# Fitting an antibody to a greasy patch with a charged rim

A patch of exposed phenylalanine, leucine and isoleucine, bordered by charged residues, poses two problems at once. A binder has to cover the oily surface, and it has to offer partners to any polar groups that it cuts off from water. Here that patch belongs to a GRAM domain-containing protein from Eubacteriales, and the binder is an antibody Fv. All the complexes are models, and every binding outcome is computed from them rather than measured.

Target sequence: MKKNLFIVSFCYHGLLGGDIIADDNAITYKTGKLTIPANLRNLEMKYTDIAGITEDRALFLPAVTIHMRSGESYKFVVFFARKRFCELLRSHGVM

Starting design: VH: EVQLLESGGGLVQPGGSLRLSCAASGFTIGEYLMAWVRQAPGKGLEWVSLLIAGDDSAYYADSVKGRFTISRDNSKNTLFLQMNRLRVEDTAVYFCVRASGEYYSPLDLWGRGTLVTVSS VL: DIQMTQSPSTLSASVGDRVTMTCRASQTISDDLAWYQQKPGKAPKLLIYQASTLESGIPSRFSGSGSGTEFTLTISSLQPDDVATYYCQQSEFIWTFGLGTKVEIK

In silico complex, binder last:
């Protein structure tokens, strides 16, 4: 469903295009780009593992940084529906 | 001065190909979401393709998937649309557009358009 | 796809009239709506974004309102220069446009 799919770029030594798909338990970033480590090409971020989010920018582009409870942070440019993306995370208890 | 200038339109037979160009000045196209929007004569506006900032990830309307390819050359600050296997229903003015970086909502910069006529 | 429905298709009014046109989205788009003006033979021009924010350089007689699924564009006092077709466009997802409202002077 398009409302659970978000067109994004992952900020990892540049902007790497892909999709975030949300389900009941997690958001998952997927990309076909091979210039990124394999474990990041299908990056699952369970809501219970997310400590919080920060709304920020990458250059002129609106971005959301996902802060994991483990200490990692993943920054994504969200090209459409950034407000709805953040609201979806909040509806699963992410602050 | 910030502007977009399209070229490459013309008359082509069904099944033919055309390559549209869009030269940008006053800003760097790689920093923005860039797109093509078309308008058939006497009709409304239809999104055709977009290319997200920072890489070559491209998205296409269902009506053009597999036939059209969007790309850019950052060294020439130019956006392209390769149109293959053209059909009569592809006849339209094709606009090069830039999405605002503020909210990815509005198309704040439009070229003047280039006419593609597909006719036998 | 998010379907955008504009009404009326054509609107005729006199110079000086207050005119209002509507745009309805098939699902909520929050305030991610833009309005464009297009004159024959020209590219569309951005008037309003985020439902109600006036683009720089656009006359203050243009205003937008609404959120969710129902939106309006208002011209407080119609001028001859406002004869054009007006399109709404959502950006909650990949863009879709309404079919336009053509504004004429009777």
């Amino acid at each position: 469903m398009k409302k659970n799919l978000f067109i994004v770029s992952f900020c990892y030594h540049g902007l790497l295009g892909g999709d975030i798909i949300a389900d009941d338990n997690a958001i998952t970033y997927k990309t076909g780009k091979l210039t990124i480590p394999a474990n990041l090409r299908n990056l699952e971020m369970k809501y219970t593992d997310i400590a919080g989010i920060t709304e920020d920018r990458a250059l002129f582009l609106p971005a959301v940084t996902i802060h994991m409870r483990s200490g990692e942070s993943y920054k994504f440019v969200v090209f459409f529906a950034r407000k709805r993306f953040c609201e979806l995370l909040r509806s699963h208890g992410v602050m | 001065e910030v502007q977009l200038l399209e070229s490459g339109g013309g008359l082509v037979q069904p099944g033919g190909s055309l390559r549209l160009s869009c030269a940008a000045s006053g800003f760097t196209i790689g920093e923005y979401l860039m797109a093509w929007v078309r308008q058939a004569p006497g009709k409304g506006l239809e999104w055709v393709s977009l290319l997200i900032a920072g890489d070559d990830s491209a998205y296409y309307a269902d009506s053009v998937k597999g036939r059209f390819t969007i790309s850019r050359d950052n060294s020439k600050n130019t956006l392209f649309l390769q149109m293959n296997r053209l059909r009569v229903e592809d006849t339209a003015v094709y606009f090069c557009v830039r999405a605002s970086g503020e909210y990815y909502s509005p198309l704040d910069l439009w070229g003047r358009g280039t006419l593609v006529t597909v006719s036998s | 796809d998010i379907q955008m429905t504009q009404s009326p298709s054509t609107l005729s009014a006199s110079v000086g009239d207050r005119v209002t046109m509507t745009c309805r989205a098939s699902q909520t788009i929050s305030d991610d709506l833009a309005w464009y003006q297009q004159k024959p033979g020209k590219a569309p021009k951005l008037l309003i974004y985020q439902a109600s924010t006036l683009e720089s350089g656009i006359p203050s007689r243009f205003s937008g309102s609404g959120s969710g699924t129902e939106f309006t564009l208002t011209i407080s006092s119609l001028q001859p220069d406002d004869v054009a077709t007006y399109y709404c466009q959502q950006s909650e997802f990949i863009w879709t446009f309404g079919l336009g409202t053509k504004v004429e002077i009777k």

Numbering runs sequentially along each chain, without an antibody numbering scheme. At the start, nonpolar antibody side chains gather around target Ile7, Phe79 and Phe80, while light-chain acids pair with target Lys83 and Arg84. Each trial makes its swaps in the template, meaning the best design so far, and is compared with it.

## 1. What do heavy-chain Leu50Arg and light-chain Ser30Asp do?

Result: The pair is predicted to destabilize the complex greatly. In the template, Leu50 of CDR-H2 rests against target Phe80, and Ser30 of CDR-L1 grazes target Lys83. The variant cannot be placed reliably. Burying arginine's charge beside the phenylalanine is a plausible cost, though neither swap is tested alone.

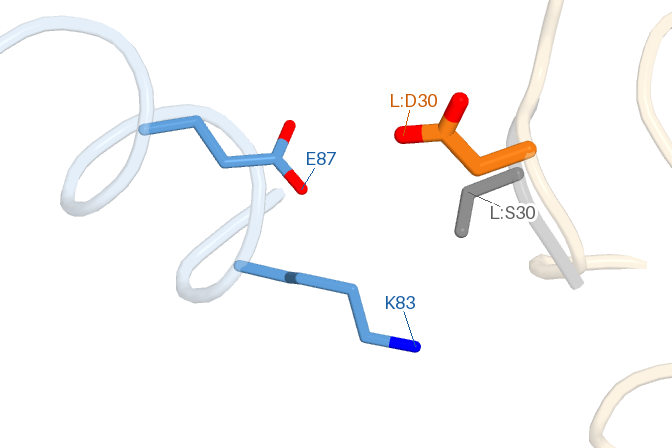
Light-chain Ser30Asp overlaid on the template pose near target Lys83 and Glu87, with the old side chain gray, the new one orange and target residues blue. Dashes in these pictures mark polar contacts in a single prediction; the discussion ignores those that don't recur across predictions.

## 2. How does heavy-chain Ile52Leu/Asp55Glu fare?

Result: It is expected to hurt. Within CDR-H2, Ile52 contacts target Phe79, while Asp55 lies against target Leu16 and hydrogen-bonds to the Gly17 backbone. The new contacts are uncertain. Glutamate keeps the charge, but its extra carbon may spoil the geometry of that bond.

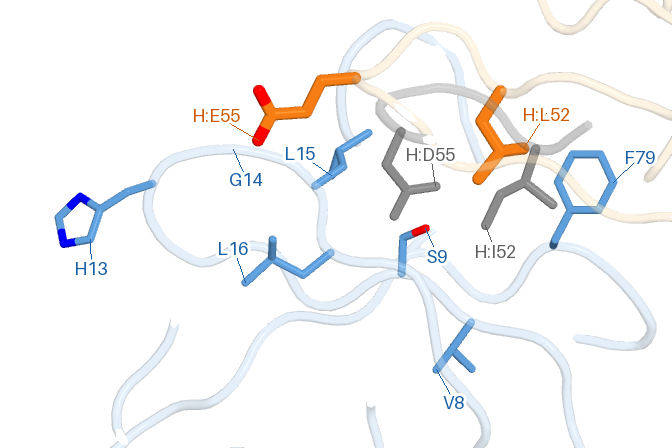
Heavy-chain Ile52Leu/Asp55Glu with target residues including Leu15, Leu16 and Phe79.

## 3. What about heavy-chain Ile52Leu with light-chain Phe93Tyr?

Result: This combination is computed to be favorable, and both swaps enter the template. Leu52 keeps the contact with target Phe79 and also reaches Ile7. In CDR-L3, Phe93 only brushes target Lys2, Phe80 and Arg84, whereas Tyr93 settles against Met1. Either gain in packing could matter. Because Leu52 also appears in trial 2, suspicion there shifts toward Asp55Glu.

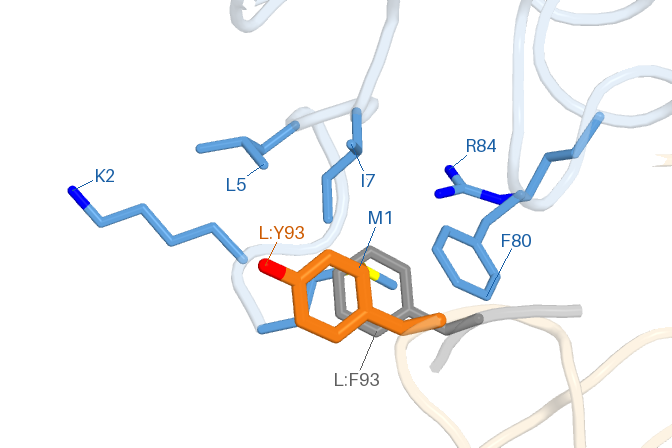
Light-chain Phe93Tyr among target Met1, Lys2, Leu5, Ile7, Phe80 and Arg84.

## 4. What follows from light-chain Asp32Ser/Ser91Arg?

Result: The swaps are expected to hurt badly. Asp32 has no persistent target partner, and Ser91 only skims target Phe80 and Ala81. No dependable arrangement emerges for the variant, but a bulky cation may fit poorly so near the hydrophobic patch.

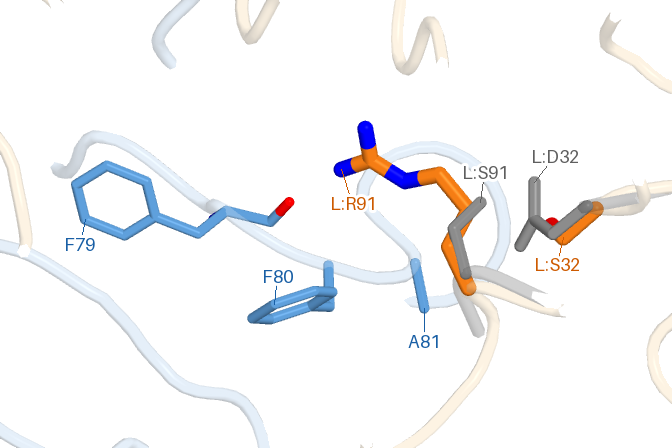
Light-chain Asp32Ser/Ser91Arg overlaid on the template pose beside target Phe79, Phe80 and Ala81.

## 5. How do heavy-chain Asp55Ser and light-chain Tyr93Asp compare with the template?

Result: They are computed to be strongly unfavorable. Asp55 contacts target Leu15 and Leu16 and bonds to the Gly17 backbone, while Tyr93 meets target Met1. The variant's position is unresolved. Serine may fall short of the backbone, and aspartate puts charge where a ring meets nonpolar surface.

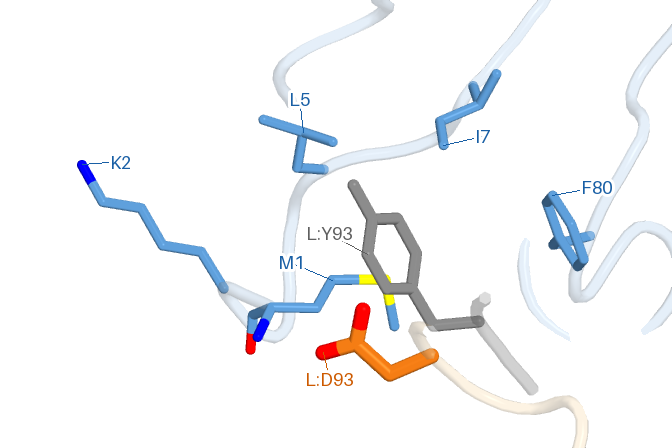
Light-chain Tyr93Asp on the template pose, near target Met1, Leu5 and Ile7.

## 6. What happens with light-chain Ser91Pro/Tyr93Gly?

Result: A large destabilization is predicted. Pro91 loses serine's faint contacts with target Phe80 and Ala81, and Gly93 gives up Met1 for a glancing approach to Phe79 and Phe80. The antibody shifts, separating light-chain Ile94 from target Ile7 and Phe80 and breaking the salt bridge from heavy-chain Glu102 to target Arg57. Proline restricts a backbone and glycine loosens it, so CDR-L3 may change shape.

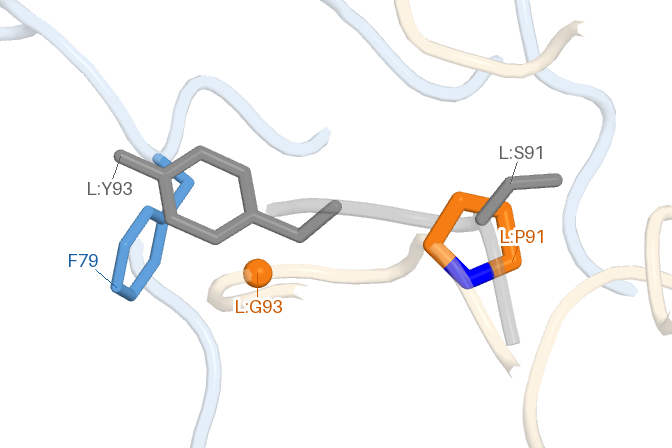
Light-chain Ser91Pro/Tyr93Gly near target Phe79, with the old binder laid onto the new pose.

## 7. What is the effect of heavy-chain Leu52Ile and light-chain Ile94Gly?

Result: Together they are computed to be unfavorable. Back as isoleucine, residue 52 retains target Phe79 but loses Ile7. Gly94 trades isoleucine's packing against target Ile7 and Phe80 for marginal contact with Met1 and Phe80. Both swaps uncover Ile7, a likely source of the cost.

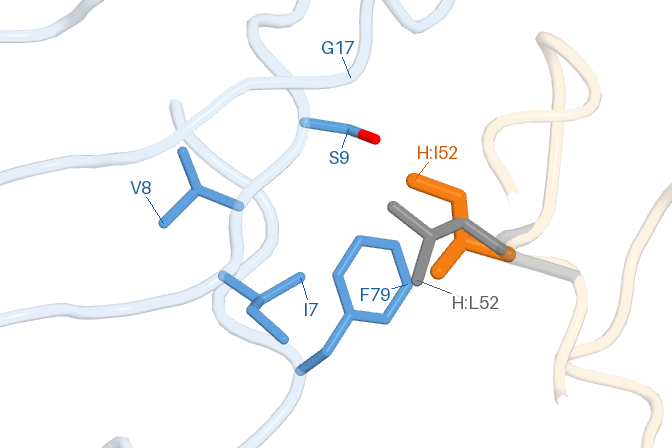
Heavy-chain Leu52Ile with target Ile7, Val8, Ser9, Gly17 and Phe79.

## 8. What does heavy-chain Leu50Ser/Tyr103Phe change?

Result: It is expected to hurt considerably. Leu50 covers part of target Phe80, while Tyr103 in CDR-H3 has no consistent contact in this template. The model leaves the variant's placement in doubt. As in trial 1, removing leucine from beside Phe80 is suspect, although tyrosine's lost hydroxyl could also count.

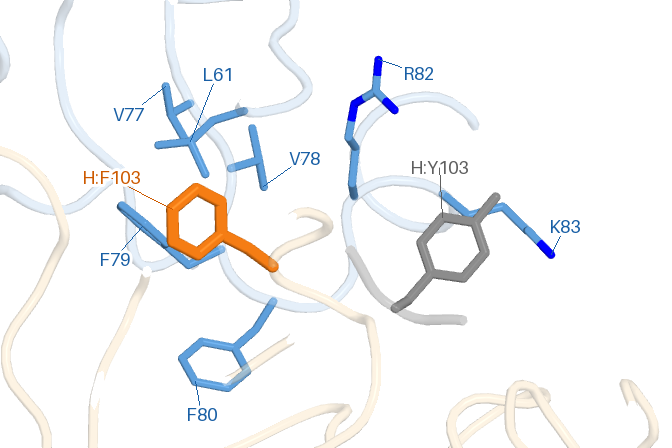
Heavy-chain Tyr103Phe superimposed on the template pose near target Leu61, Phe79 and Arg82.

## 9. Where do heavy-chain Glu102Thr and light-chain Ile94Glu lead?

Result: They are predicted to destabilize the complex severely, and no trustworthy pose emerges. Threonine cannot reproduce the salt bridge from Glu102 to target Arg57. Glutamate at 94 would bring a carboxylate, which is costly to strip of water, to where isoleucine meets target Ile7 and Phe80.

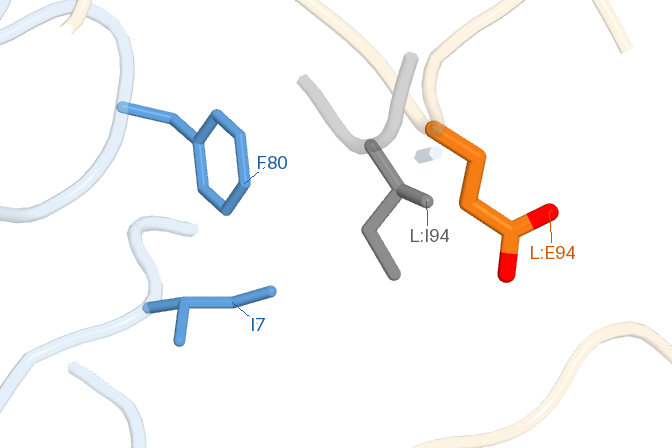
Light-chain Ile94Glu on the template pose beside target Ile7 and Phe80.

## 10. What comes of heavy-chain Asp56Ser and light-chain Asp31Ser?

Result: The pair is computed to be highly unfavorable. Asp56 lies at the edge of contact with target Lys33, and Asp31 forms a salt bridge with target Lys83. The serines' contacts are unknown, but removing two acids plausibly reduces attraction to these lysines.

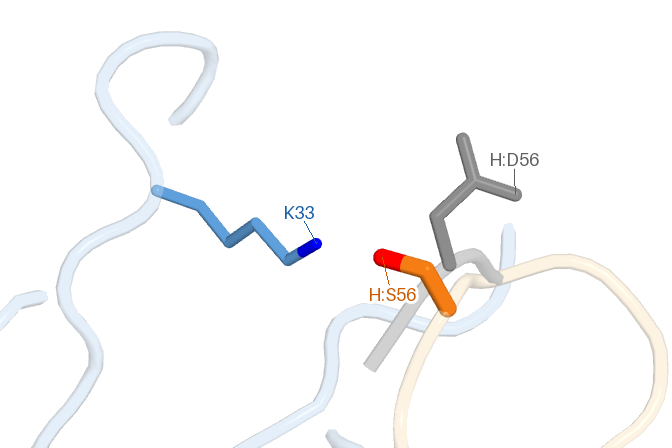
Heavy-chain Asp56Ser next to target Lys33.

## 11. How do heavy-chain Leu52Met and light-chain Ile94Met perform?

Result: These swaps are expected to hurt a great deal. Both original residues touch target Ile7, with Leu52 also meeting Phe79 and Ile94 meeting Phe80. The variant has no clear binding geometry. Methionine is nonpolar too, but unbranched and flexible, which suggests that shape matters as well as greasiness.

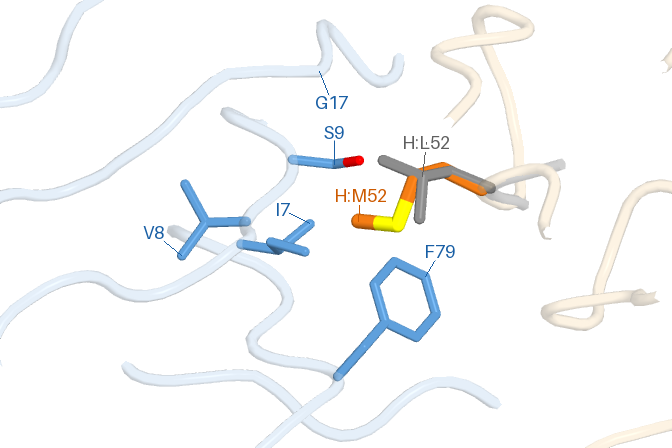
Heavy-chain Leu52Met near target Ile7, Gly17 and Phe79.

## 12. What does heavy-chain Tyr59Val/Gly101Val do?

Result: The complex is predicted to be strongly destabilized. Tyr59 leans on target Ile7, and Gly101 just reaches target Pro62. Without a reliable variant structure, the reasons are guesses: valine may be too short at 59, or crowd CDR-H3 at 101.

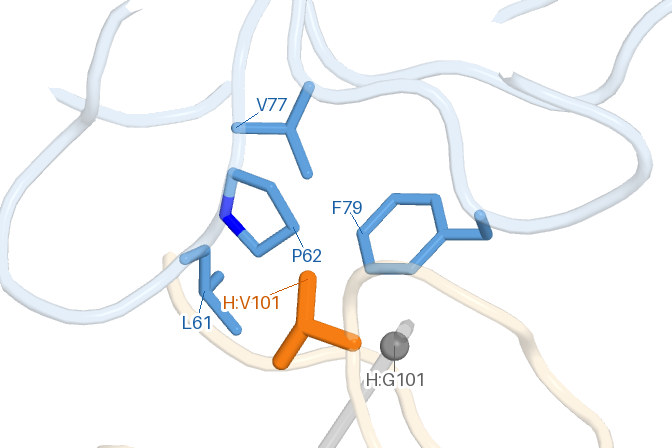
Heavy-chain Gly101Val overlaid on the template pose among target Leu61, Pro62, Val77 and Phe79.

## 13. What about heavy-chain Asp55Gly/Ser57Thr?

Result: This is computed to be very unfavorable, with the new contacts unresolved. Glycine removes the Asp55 side chain from beside target Leu15, Leu16 and the Gly17 backbone. Ser57 hydrogen-bonds to target Lys33; threonine keeps a hydroxyl, but its added methyl could turn that group away.

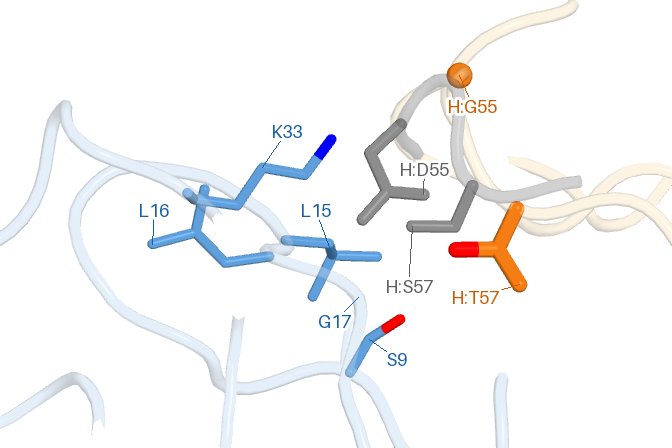
Heavy-chain Asp55Gly/Ser57Thr with target Ser9, Leu15, Leu16, Gly17 and Lys33.

## 14. How do heavy-chain Tyr103Gly and light-chain Glu92Tyr fare?

Result: They are expected to hurt substantially. Tyr103 lacks a steady partner, while Glu92 contacts target Ala81 and forms a salt bridge with Arg84. The variant cannot be positioned with confidence, so contacts do not settle the cause. Tyrosine gives up the charge pair, but glycine could instead do the damage by loosening CDR-H3.

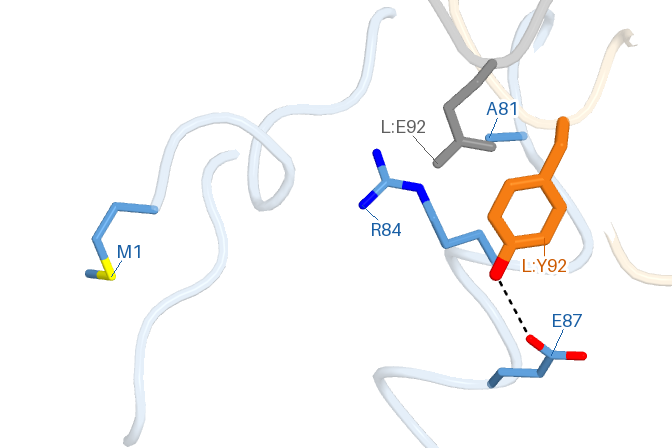
Light-chain Glu92Tyr near target Met1, Ala81, Arg84 and Glu87.

## 15. What happens with heavy-chain Ser57Asp and light-chain Glu92Arg?

Result: A sharp destabilization is predicted, and the pose is uncertain. Ser57 normally bonds to target Lys33, and Glu92 pairs with target Arg84. Arginine at 92 would face a like charge, while aspartate at 57 may not reproduce serine's bonding geometry despite the nearby lysine.

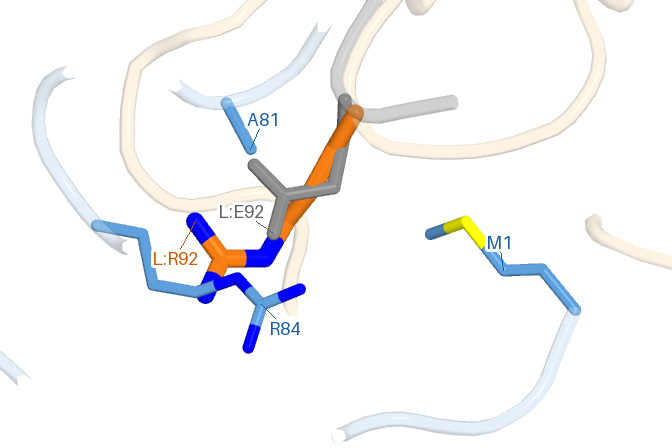
Light-chain Glu92Arg on the template pose, with target Met1, Ala81 and Arg84.

## 16. What is the effect of heavy-chain Asp55Ser/Glu102Leu?

Result: It is computed to be markedly unfavorable. Asp55 hydrogen-bonds to the target Gly17 backbone, and Glu102 pairs with target Arg57. Neither replacement can be located reliably. Every Asp55 swap so far accompanies a setback, which hints that aspartate matters here, though it never changes alone.

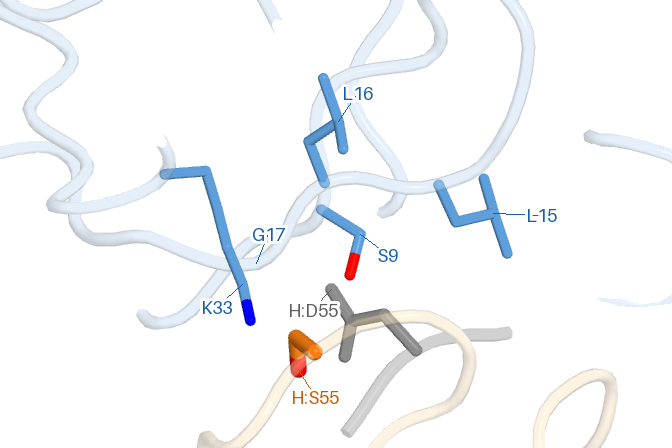
Heavy-chain Asp55Ser beside target Leu15, Leu16, Gly17 and Lys33.

## 17. What follows from heavy-chain Tyr59Arg and light-chain Ile94Leu?

Result: The pair is predicted to stabilize the complex, and both swaps join the template. Arg59 keeps tyrosine's contact with target Ile7 and adds a hydrogen bond to the Gly18 backbone and a salt bridge with Asp19. Leu94, like isoleucine, covers target Ile7 and Phe80. Nearby, heavy-chain Ser57 gains a bond to the target Gly17 backbone.

Arginine seems suited to this boundary, since its carbon stem can lie on nonpolar surface while its tip reaches polar partners. Leucine may contribute too, and this trial cannot separate their shares.

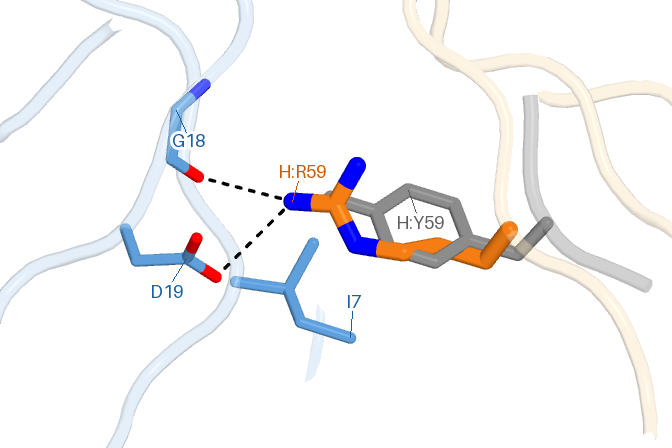
Heavy-chain Tyr59Arg with target Ile7, Gly18 and Asp19.

## 18. What do heavy-chain Tyr104Asn and light-chain Glu92Phe do?

Result: They are expected to help, and both are carried forward. Tyr104 lies against target Leu61, Val77 and Phe79, whereas Asn104 hydrogen-bonds to the backbone of Ala81 and Arg82. Phe92 exchanges the salt bridge with target Arg84 for packing against Lys3 and Arg84, whose long side chains can support a ring.

Elsewhere in the heavy chain, Glu31 gains contact with target Leu59, the Gly101 backbone bonds to target Arg57, and Ser105 bonds to the target Phe79 backbone. Heavy-chain Ser57 loses its bond to target Gly17, and heavy-chain Glu102 loses its salt bridge with target Arg57. The smaller asparagine may let CDR-H3 resettle, though neither swap can take sole credit. Success without Glu92 also makes Tyr103Gly the likelier problem in trial 14.

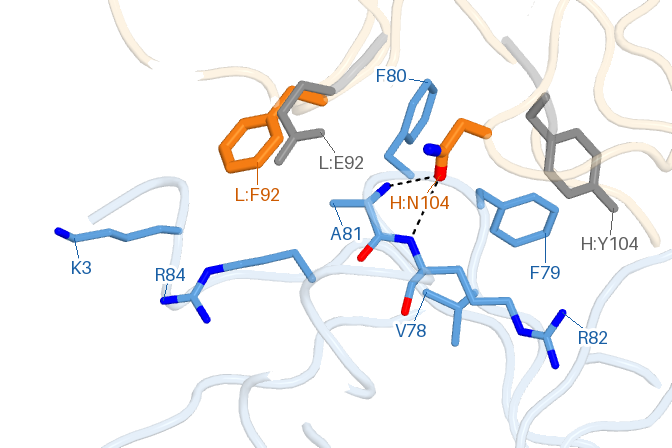
Heavy-chain Tyr104Asn and light-chain Glu92Phe near target Lys3, Phe79, Ala81, Arg82 and Arg84.

## The resulting design

The best design is the one from trial 18. It carries heavy-chain Ile52Leu/Tyr59Arg/Tyr104Asn and light-chain Glu92Phe/Phe93Tyr/Ile94Leu. It is computed to be far more favorable than the start, and its interface is modeled with confidence.

Final sequence: VH: EVQLLESGGGLVQPGGSLRLSCAASGFTIGEYLMAWVRQAPGKGLEWVSLLLAGDDSARYADSVKGRFTISRDNSKNTLFLQMNRLRVEDTAVYFCVRASGEYNSPLDLWGRGTLVTVSS VL: DIQMTQSPSTLSASVGDRVTMTCRASQTISDDLAWYQQKPGKAPKLLIYQASTLESGIPSRFSGSGSGTEFTLTISSLQPDDVATYYCQQSFYLWTFGLGTKVEIK

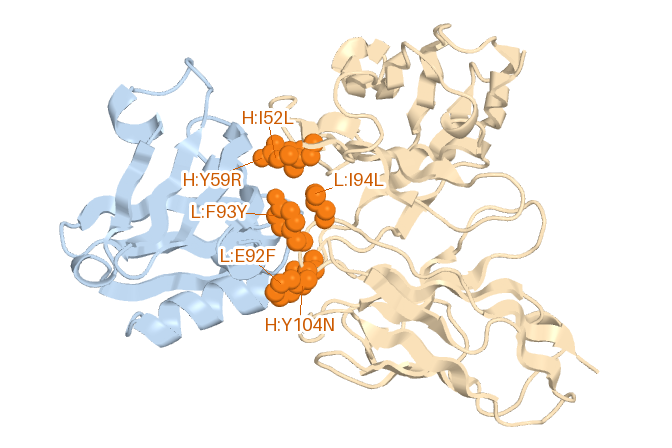
The whole final complex, with the target pale blue, the binder pale orange and side chains that differ from the start as orange spheres.

## What this target wants from a binder

The predictions favor a closely fitted nonpolar cover over target Ile7, Phe79 and Phe80. Heavy-chain Leu33, Leu50 and Leu52 provide it together with light-chain Tyr93, Leu94 and Trp95, a mix of branched aliphatic side chains and rings.

Around that center, they favor polar groups with the right reach. Heavy-chain Asp55 and Ser57 are short partners for target Gly17 and Lys33, while the long heavy-chain Arg59 spans from target Ile7 to Asp19. Small polar residues at heavy-chain 104 and 105 bond to the target backbone, and heavy-chain Tyr103 ends up against target Pro62 and Arg82. In the light chain, an acid at 31 pairs with target Lys83 and a ring at 92 lies against target Lys3 and Arg84, so not every salt bridge needs keeping.

Because the swaps come in pairs, warnings about single positions remain inferences. The predictions disfavor charged or very small residues at heavy-chain 50 and light-chain 93 and 94, methionines together at heavy-chain 52 and light-chain 94, and arginine at light-chain 91 or 92. They also argue against replacing heavy-chain Asp55 or introducing glycine or proline into the contacting loops.